The target was NuoE, a subunit of bacterial NADH-quinone oxidoreductase: MIPETLRNELSEHCAHYPSRQVGLIYVLQKLQEHYGGWLPDEAIRQAADIVGVPEPEVEGVATFYNWFFREPVGKTIIACCDSISCYLCGCEAVIDRLKNRLGIEIGQTTPDGQFTLLPVVCLGNCDRAPSILVGDTLYERVTPEMVDEILARHSREAKEGRP

The starting design was a helical minibinder of 92 residues: GMEEKIKELKKLFKELMEEVKNVKKYSAFMYMELREIRETIESEMSESKAILALGLIYVQKEKFEKKGEPKIVKILEEMANVAKEVLEELRN

Structure prediction before any mutation:
Amino acid sequence: MIPETLRNELSEHCAHYPSRQVGLIYVLQKLQEHYGGWLPDEAIRQAADIVGVPEPEVEGVATFYNWFFREPVGKTIIACCDSISCYLCGCEAVIDRLKNRLGIEIGQTTPDGQFTLLPVVCLGNCDRAPSILVGDTLYERVTPEMVDEILARHSREAKEGRP
Amino acid sequence: GMEEKIKELKKLFKELMEEVKNVKKYSAFMYMELREIRETIESEMSESKAILALGLIYVQKEKFEKKGEPKIVKILEEMANVAKEVLEELRN
């Protein structure tokens, strides 16, 4: 369930576009934030009702884009490049360190719910590699040694943000 | 025509990406989001694709407004205007 005030804000936002359907991505982003970083079935139904589109259309958008999550994820997303060009720049060693320190594989969430490790296609070039995104923070030229400090920094911030 | 408007969207996207390269705080995740705009514009255009393109463009415009990137915001606003014209033609 979402507060009536949030529902009204999202509906009003959609009304400002040339058609309400334009607001679907915005609505899904706000509902994902409301539900703690993912979209339960309830959110899909709410988005369909608010925007005025069929639920299958909402589901299609929610599953097509890799920044919408249809199952619970960690409070902090760690995105790392697994492309061949980043592999040649040492990205594999960084990913291996992340897996080892977090105790998870790519696509999994740590048992304490702090982190989810996701693959992404690197859009930069090798002079920035290896790069990882941790929450909203981009780290460049990452070494396996840097991983420990990065994780410690973001573990502290995640705990401070808990109620 | 719609074909010329789609060519204009592609041109504006190239201009957008040239400006984005100069943003020091641009993350890999935001680059992936911008790439989805390109993929939508380059796909076979339909009413649903035009609507998705508009939605993606407006979300990015809000993000770059928060980052204080007025040149990028202006390009995204121009893209939104052209995409609205494409949508209108598809509905007629």

The site had two neighboring parts. The binder's third helix lay against a helical patch of the target around V22, I25 and Y26, while its second helix reached from the target's aromatic Y65 and W67 across to V120 and L123. All structures and binding changes described here were computed, not observed in an experiment. Each step began from the best design so far, called the parent.

Step 1 was G55A, in the binder's third helix, where the glycine only grazed the target's V22 and I25. Introducing it sharply decreased the predicted affinity, and the parent was kept. No reliable pose emerged, so there were no new contacts to inspect. A plausible reading is that the helix sat too close to the target here to leave room for even a methyl group.

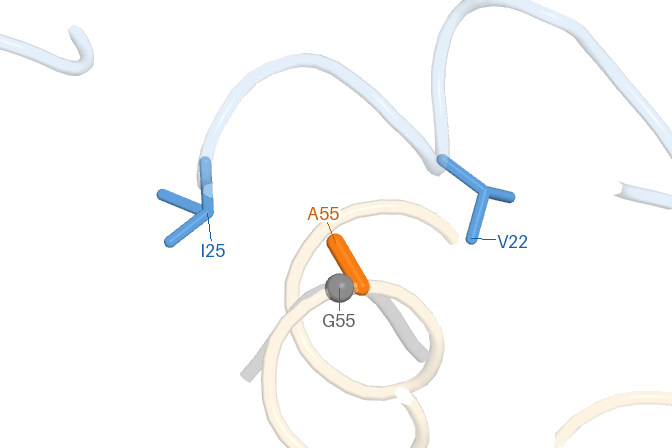
G55A beside target V22 and I25, with the old side chain in gray, the new one in orange and target residues in blue. Throughout, dashed lines are the polar contacts of just the one model drawn; the text goes by what most predictions agree on, which may be fewer bonds.

Step 2, Y31R, replaced a second-helix tyrosine that rested on the target's L123. Following this change, the binder was expected to bind about as tightly as the parent, which stayed. The arginine only brushed target L123 and L138, but the pose shifted and binder E62 gained a hydrogen bond to target H13. That bond may have offset the lost packing.

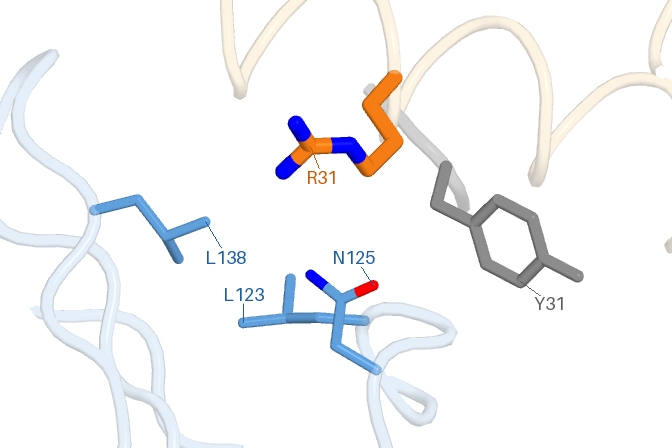
Y31R with target L123, N125 and L138.

Step 3 was E3A/G55A. In the first helix, E3 had no lasting contact with the target, while G55 lightly touched its V22 and I25. The computed effect on binding was a reduction, and the pair was dropped. Again the binder could not be placed with confidence, consistent with crowding at position 55. The contacts did not explain why the loss was smaller than with G55A alone.

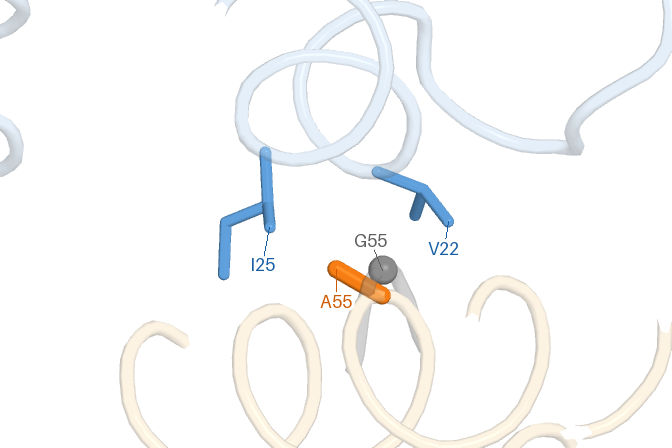
G55A, from the E3A/G55A pair, near target V22 and I25.

Step 4, F29D/R35Y, changed two second-helix residues: F29 lay against the target's W67, and R35 against its L123. Introducing the pair increased the predicted affinity, and this design became the parent. D29 still met W67, and Y35 settled on target V121. Elsewhere, binder E36 gained a hydrogen bond to the backbone of target N66, binder T40 gained one to Y65, and binder L52 reached V61, while binder K84 left P18. The benefit may have come from closer seating around the target's Y65 loop, though neither change could be credited alone.

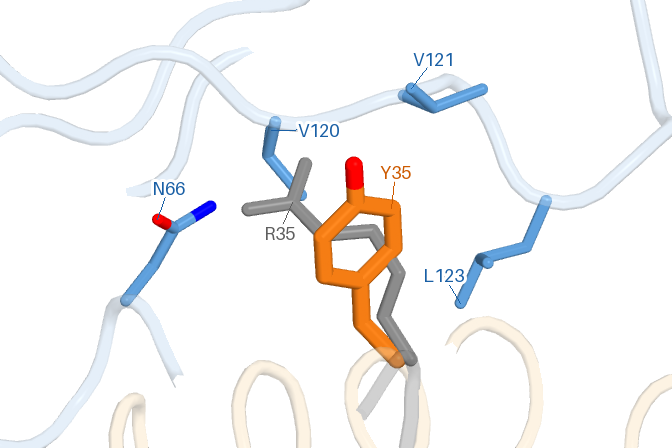
R35Y with target N66, V120, V121 and L123, the old binder superimposed on the new pose.

Step 5, R38Y, altered a second-helix arginine that skimmed the target's V121 and C122. Afterward, the binder was predicted to hold on about as tightly as before, and the change was not kept. The tyrosine found no steady partner, and binder E33 lost a hydrogen bond to target Q29. Position 38 seemed too peripheral for a ring to add useful packing.

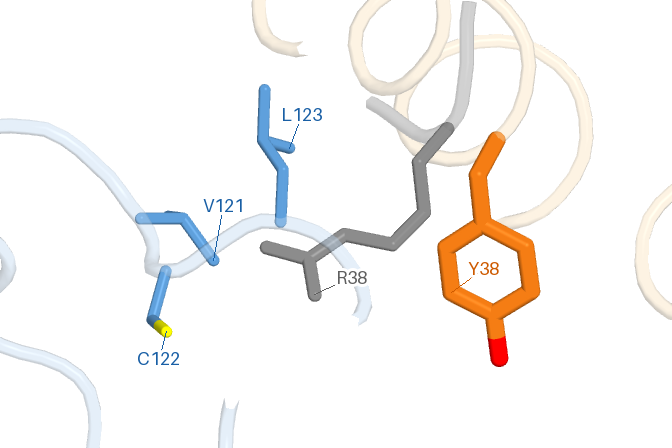
R38Y near target V121, C122 and L123.

Step 6 was Y35R/T40A. In the parent's second helix, Y35 leaned on target V121 and T40 hydrogen-bonded to target Y65. The modelled effect was a large reduction in binding, so the parent stood. R35 made only glancing contact with V121 and L123, and A40, lacking a hydroxyl, lost hold of Y65. Binder E36 and L52 also lost their links to target N66 and V61, while binder K84 returned to P18. Much of the seating gained in step 4 appeared to come undone, through either change or both.

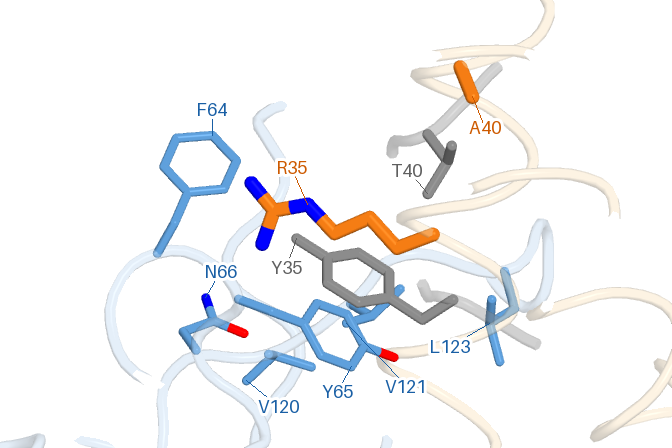
Y35R/T40A with target F64, Y65, N66, V120, V121 and L123.

Step 7, T40D/K49D, replaced the threonine bonded to target Y65 and a third-helix lysine that grazed target F64. Introducing the two aspartates left the predicted affinity essentially unchanged, and neither was adopted. D40 preserved the bond to Y65, presumably accepting it from the tyrosine's hydroxyl, while D49 made no steady contact. Binder E36 lost its bond to the target's N66 backbone, suggesting that this bond was not essential by itself.

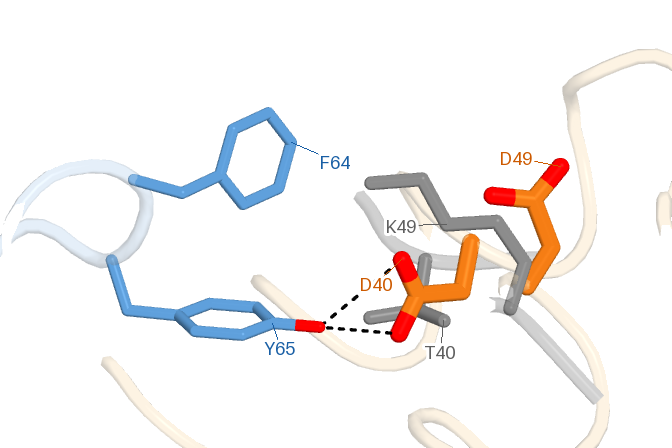
T40D/K49D beside target F64 and Y65.

Step 8 was L56F, at a third-helix leucine nestled against the target's I25 and Y65. Following this change, the binder was predicted to bind more tightly, and it became the parent. F56 kept both partners, and binder Y35 now also reached target L123. The larger, flat ring probably filled the hydrophobic space beside Y65 better than leucine had.

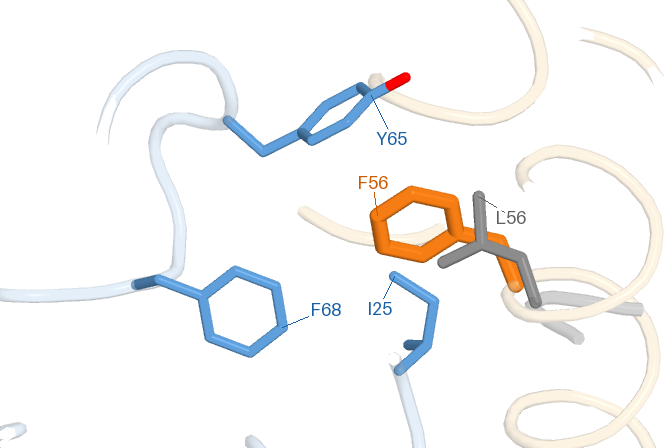
L56F among target I25, Y65 and F68.

Step 9, K25H, changed a binder loop residue that had no persistent contact with the target. Judged against the parent, the computed effect was neutral, and the lysine stayed. Histidine found no stable partner either, which likely explains why the swap mattered so little.

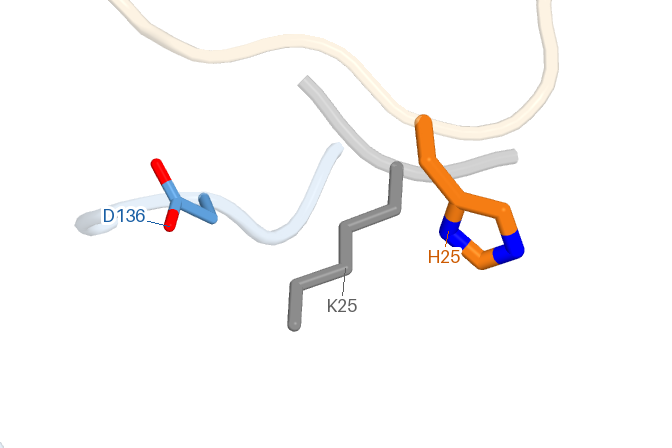
K25H and target D136.

Step 10, F56Y, added a hydroxyl to the ring lying against target I25 and Y65. Introducing it left the modelled affinity about the same, so F56 remained. Tyrosine touched the same two residues, although binder D29 slipped off target W67. The aromatic ring seemed to be the useful feature, with the hydroxyl merely tolerated.

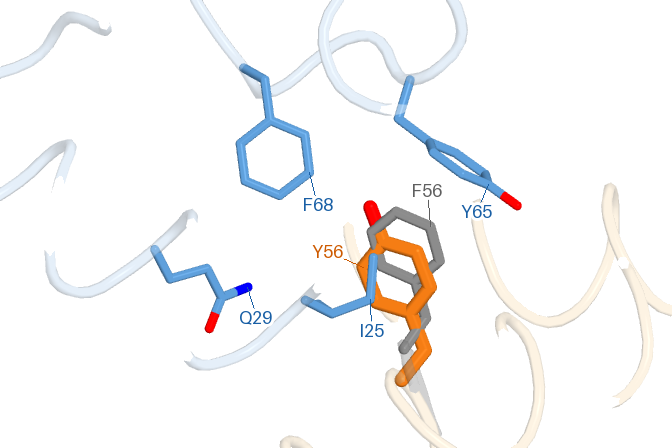
F56Y with target I25, Q29, Y65 and F68.

Step 11 was M32R/K84R. In the second helix, M32 sat against target N66, W67 and V120; in the fourth, K84 just brushed target P18. With both changes, the binder was expected to bind about as tightly as the parent, which was retained. R32 kept W67 and hydrogen-bonded to the backbone of target G135, while R84 had no steady contact. Binder E36 gained packing and a backbone bond with W67, but binder A28 and D29 both left that tryptophan, A28 meeting target D136 instead. The gains and losses may simply have cancelled.

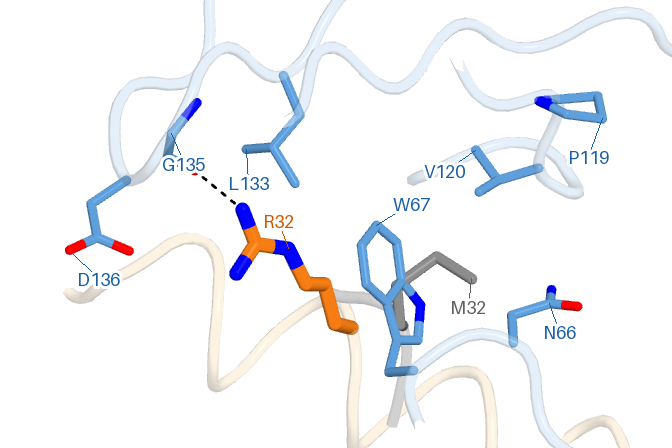
M32R amid target residues including N66, W67, V120 and G135.

Step 12, M17W/R91N, replaced a first-helix methionine that contacted target L123 and a fourth-helix arginine that skimmed target S19. The predicted effect on binding was neutral, and the pair was set aside. W17 still rested on L123, N91 had no lasting partner, and binder Y58 picked up target P18. The tryptophan's extra bulk apparently found little more to cover.

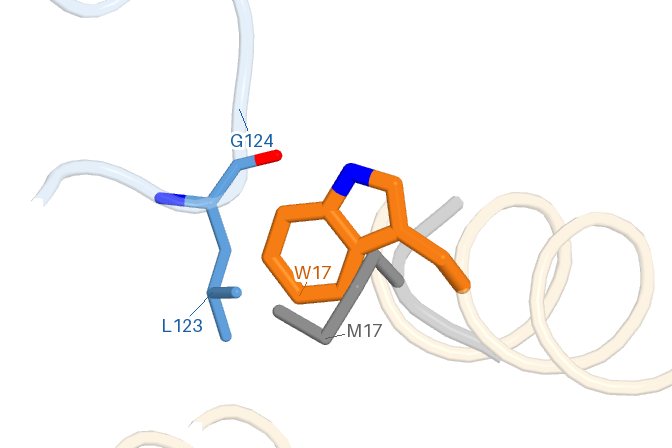
M17W beside target L123 and G124.

Step 13 was Y35H/L54I. Binder Y35 spanned the target's V121 and L123, while L54, in the third helix, lay on its V22. Introducing the pair decreased the computed affinity, and the parent stayed. H35 held L123 but lost V121, and I54 still met V22. A smaller, more polar ring may have suited this hydrophobic stretch less well, though isoleucine's different branching could also have contributed.

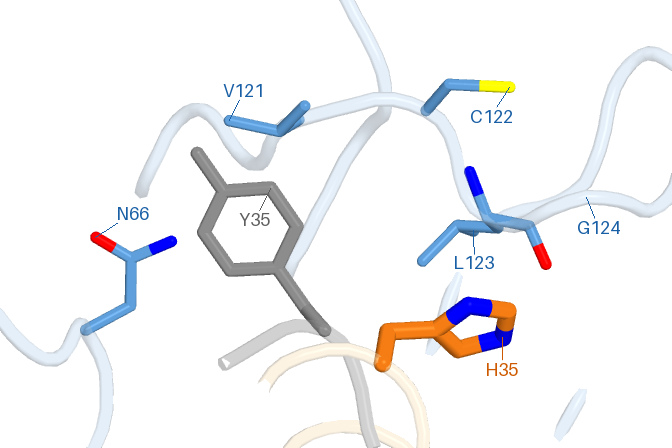
Y35H with target N66 and the stretch from V121 to G124.

Step 14, A28Q/Y35F, changed a second-helix alanine touching target W67 and L133, along with the tyrosine on target V121 and L123. Following these changes, the binder was predicted to bind more tightly, and it became the parent. Q28 kept the alanine's partners, extended to target I77 and G135, and hydrogen-bonded to the backbones of both, while its own backbone bonded to target D136. F35 lay against target C122 and L123. Binder M32 also reached target A79, and binder E36 bonded to the W67 backbone. Glutamine's amide can both donate and accept hydrogen bonds, which plausibly suited the exposed backbone, but the two changes shared the result.

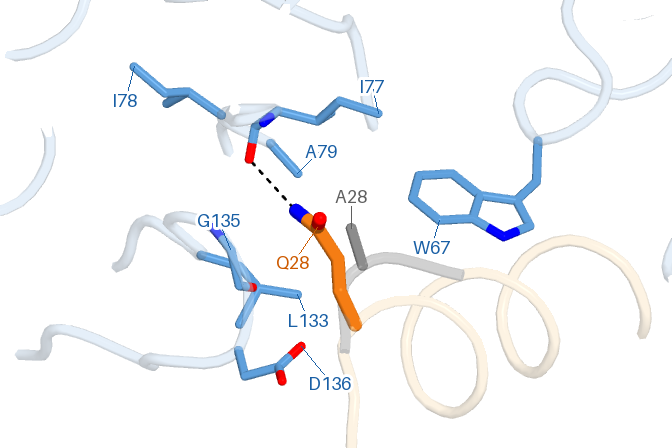
A28Q among target W67, I77, I78, A79, L133, G135 and D136.

Step 15, Q28T, replaced that glutamine, with its contacts to target W67, I77, L133, G135 and D136. The modelled effect was a reduction in binding, so Q28 stayed. Threonine kept W67, L133 and the bond to G135, but lost I77 and D136. Binder M32 also left target A79, and binder R91 lost a hydrogen bond to target S19. This single change suggested that being polar was not enough at position 28, and that reach mattered too.

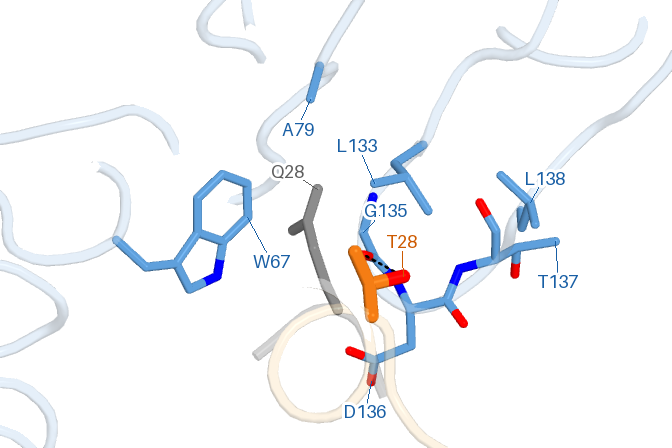
Q28T amid target residues including W67, A79, L133, G135 and D136.

Step 16 was R38M/G55I. Both old residues made only faint contact, R38 with target V121 and C122, and G55 with target V22 and I25. Introducing the pair greatly decreased the predicted affinity, and it was discarded. No trustworthy pose was found. Since position 38 had tolerated tyrosine and position 55 had not tolerated even alanine, crowding by the isoleucine was the likelier cause.

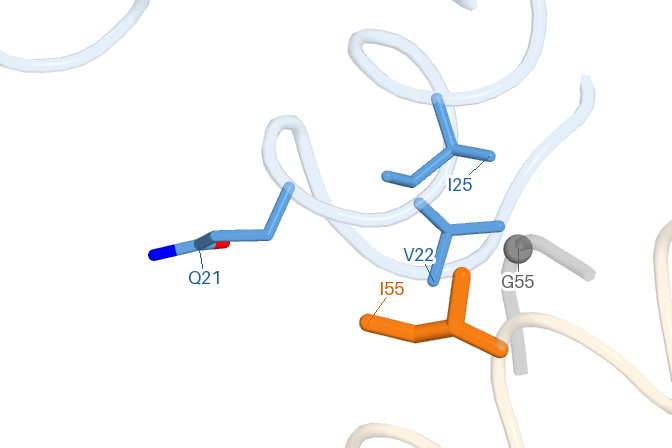
G55I beside target Q21, V22 and I25.

The best design overall came from step 14 and carried A28Q/F29D/R35F/L56F relative to the start. It was predicted to bind far better than the starting design, with a confidently modelled interface.

Its sequence was: GMEEKIKELKKLFKELMEEVKNVKKYSQDMYMELFEIRETIESEMSESKAILALGFIYVQKEKFEKKGEPKIVKILEEMANVAKEVLEELRN

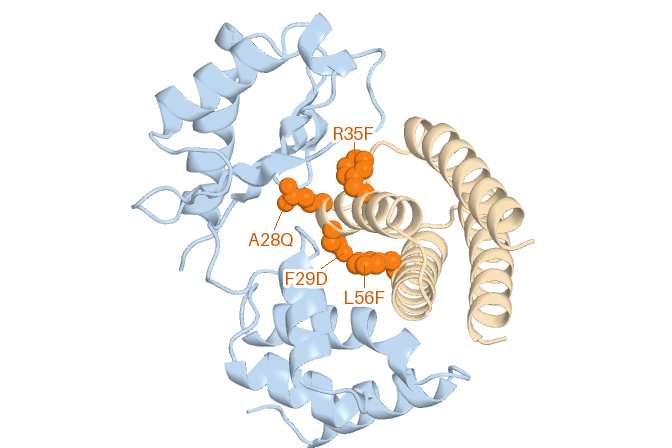
The whole final complex, with the target in pale blue, the binder in pale orange and side chains that differ from the start as orange spheres.

On the binder's third helix, the predictions favored a close hydrophobic fit. Glycine belonged at 55 and an aromatic ring at 56, where phenylalanine or tyrosine lay against the target's I25 and Y65. Around them, binder I51, L52, L54, Y58 and V59 covered the target's helical patch.

On the second helix, they favored packing combined with hydrogen bonds. Position 28 was best served by glutamine, long enough to reach the target's backbone at I77 and G135. The better designs had phenylalanine or tyrosine at 35, against the target's V121 to L123 loop, and a hydrogen-bonding threonine or aspartate at 40, facing Y65. Those two preferences, like D29, were only ever tested in paired changes. Binder Y31 and M32 supplied further packing, and E33 and E36 further hydrogen bonds.

The predictions argued most strongly against anything larger than glycine at 55. They also disfavored threonine at 28 and the pairs that put arginine or histidine at 35, especially the one that also removed the hydrogen bond at 40. Changes tried at the binder's fringe, at 25, 38, 49, 84 and 91, brought no predicted gain.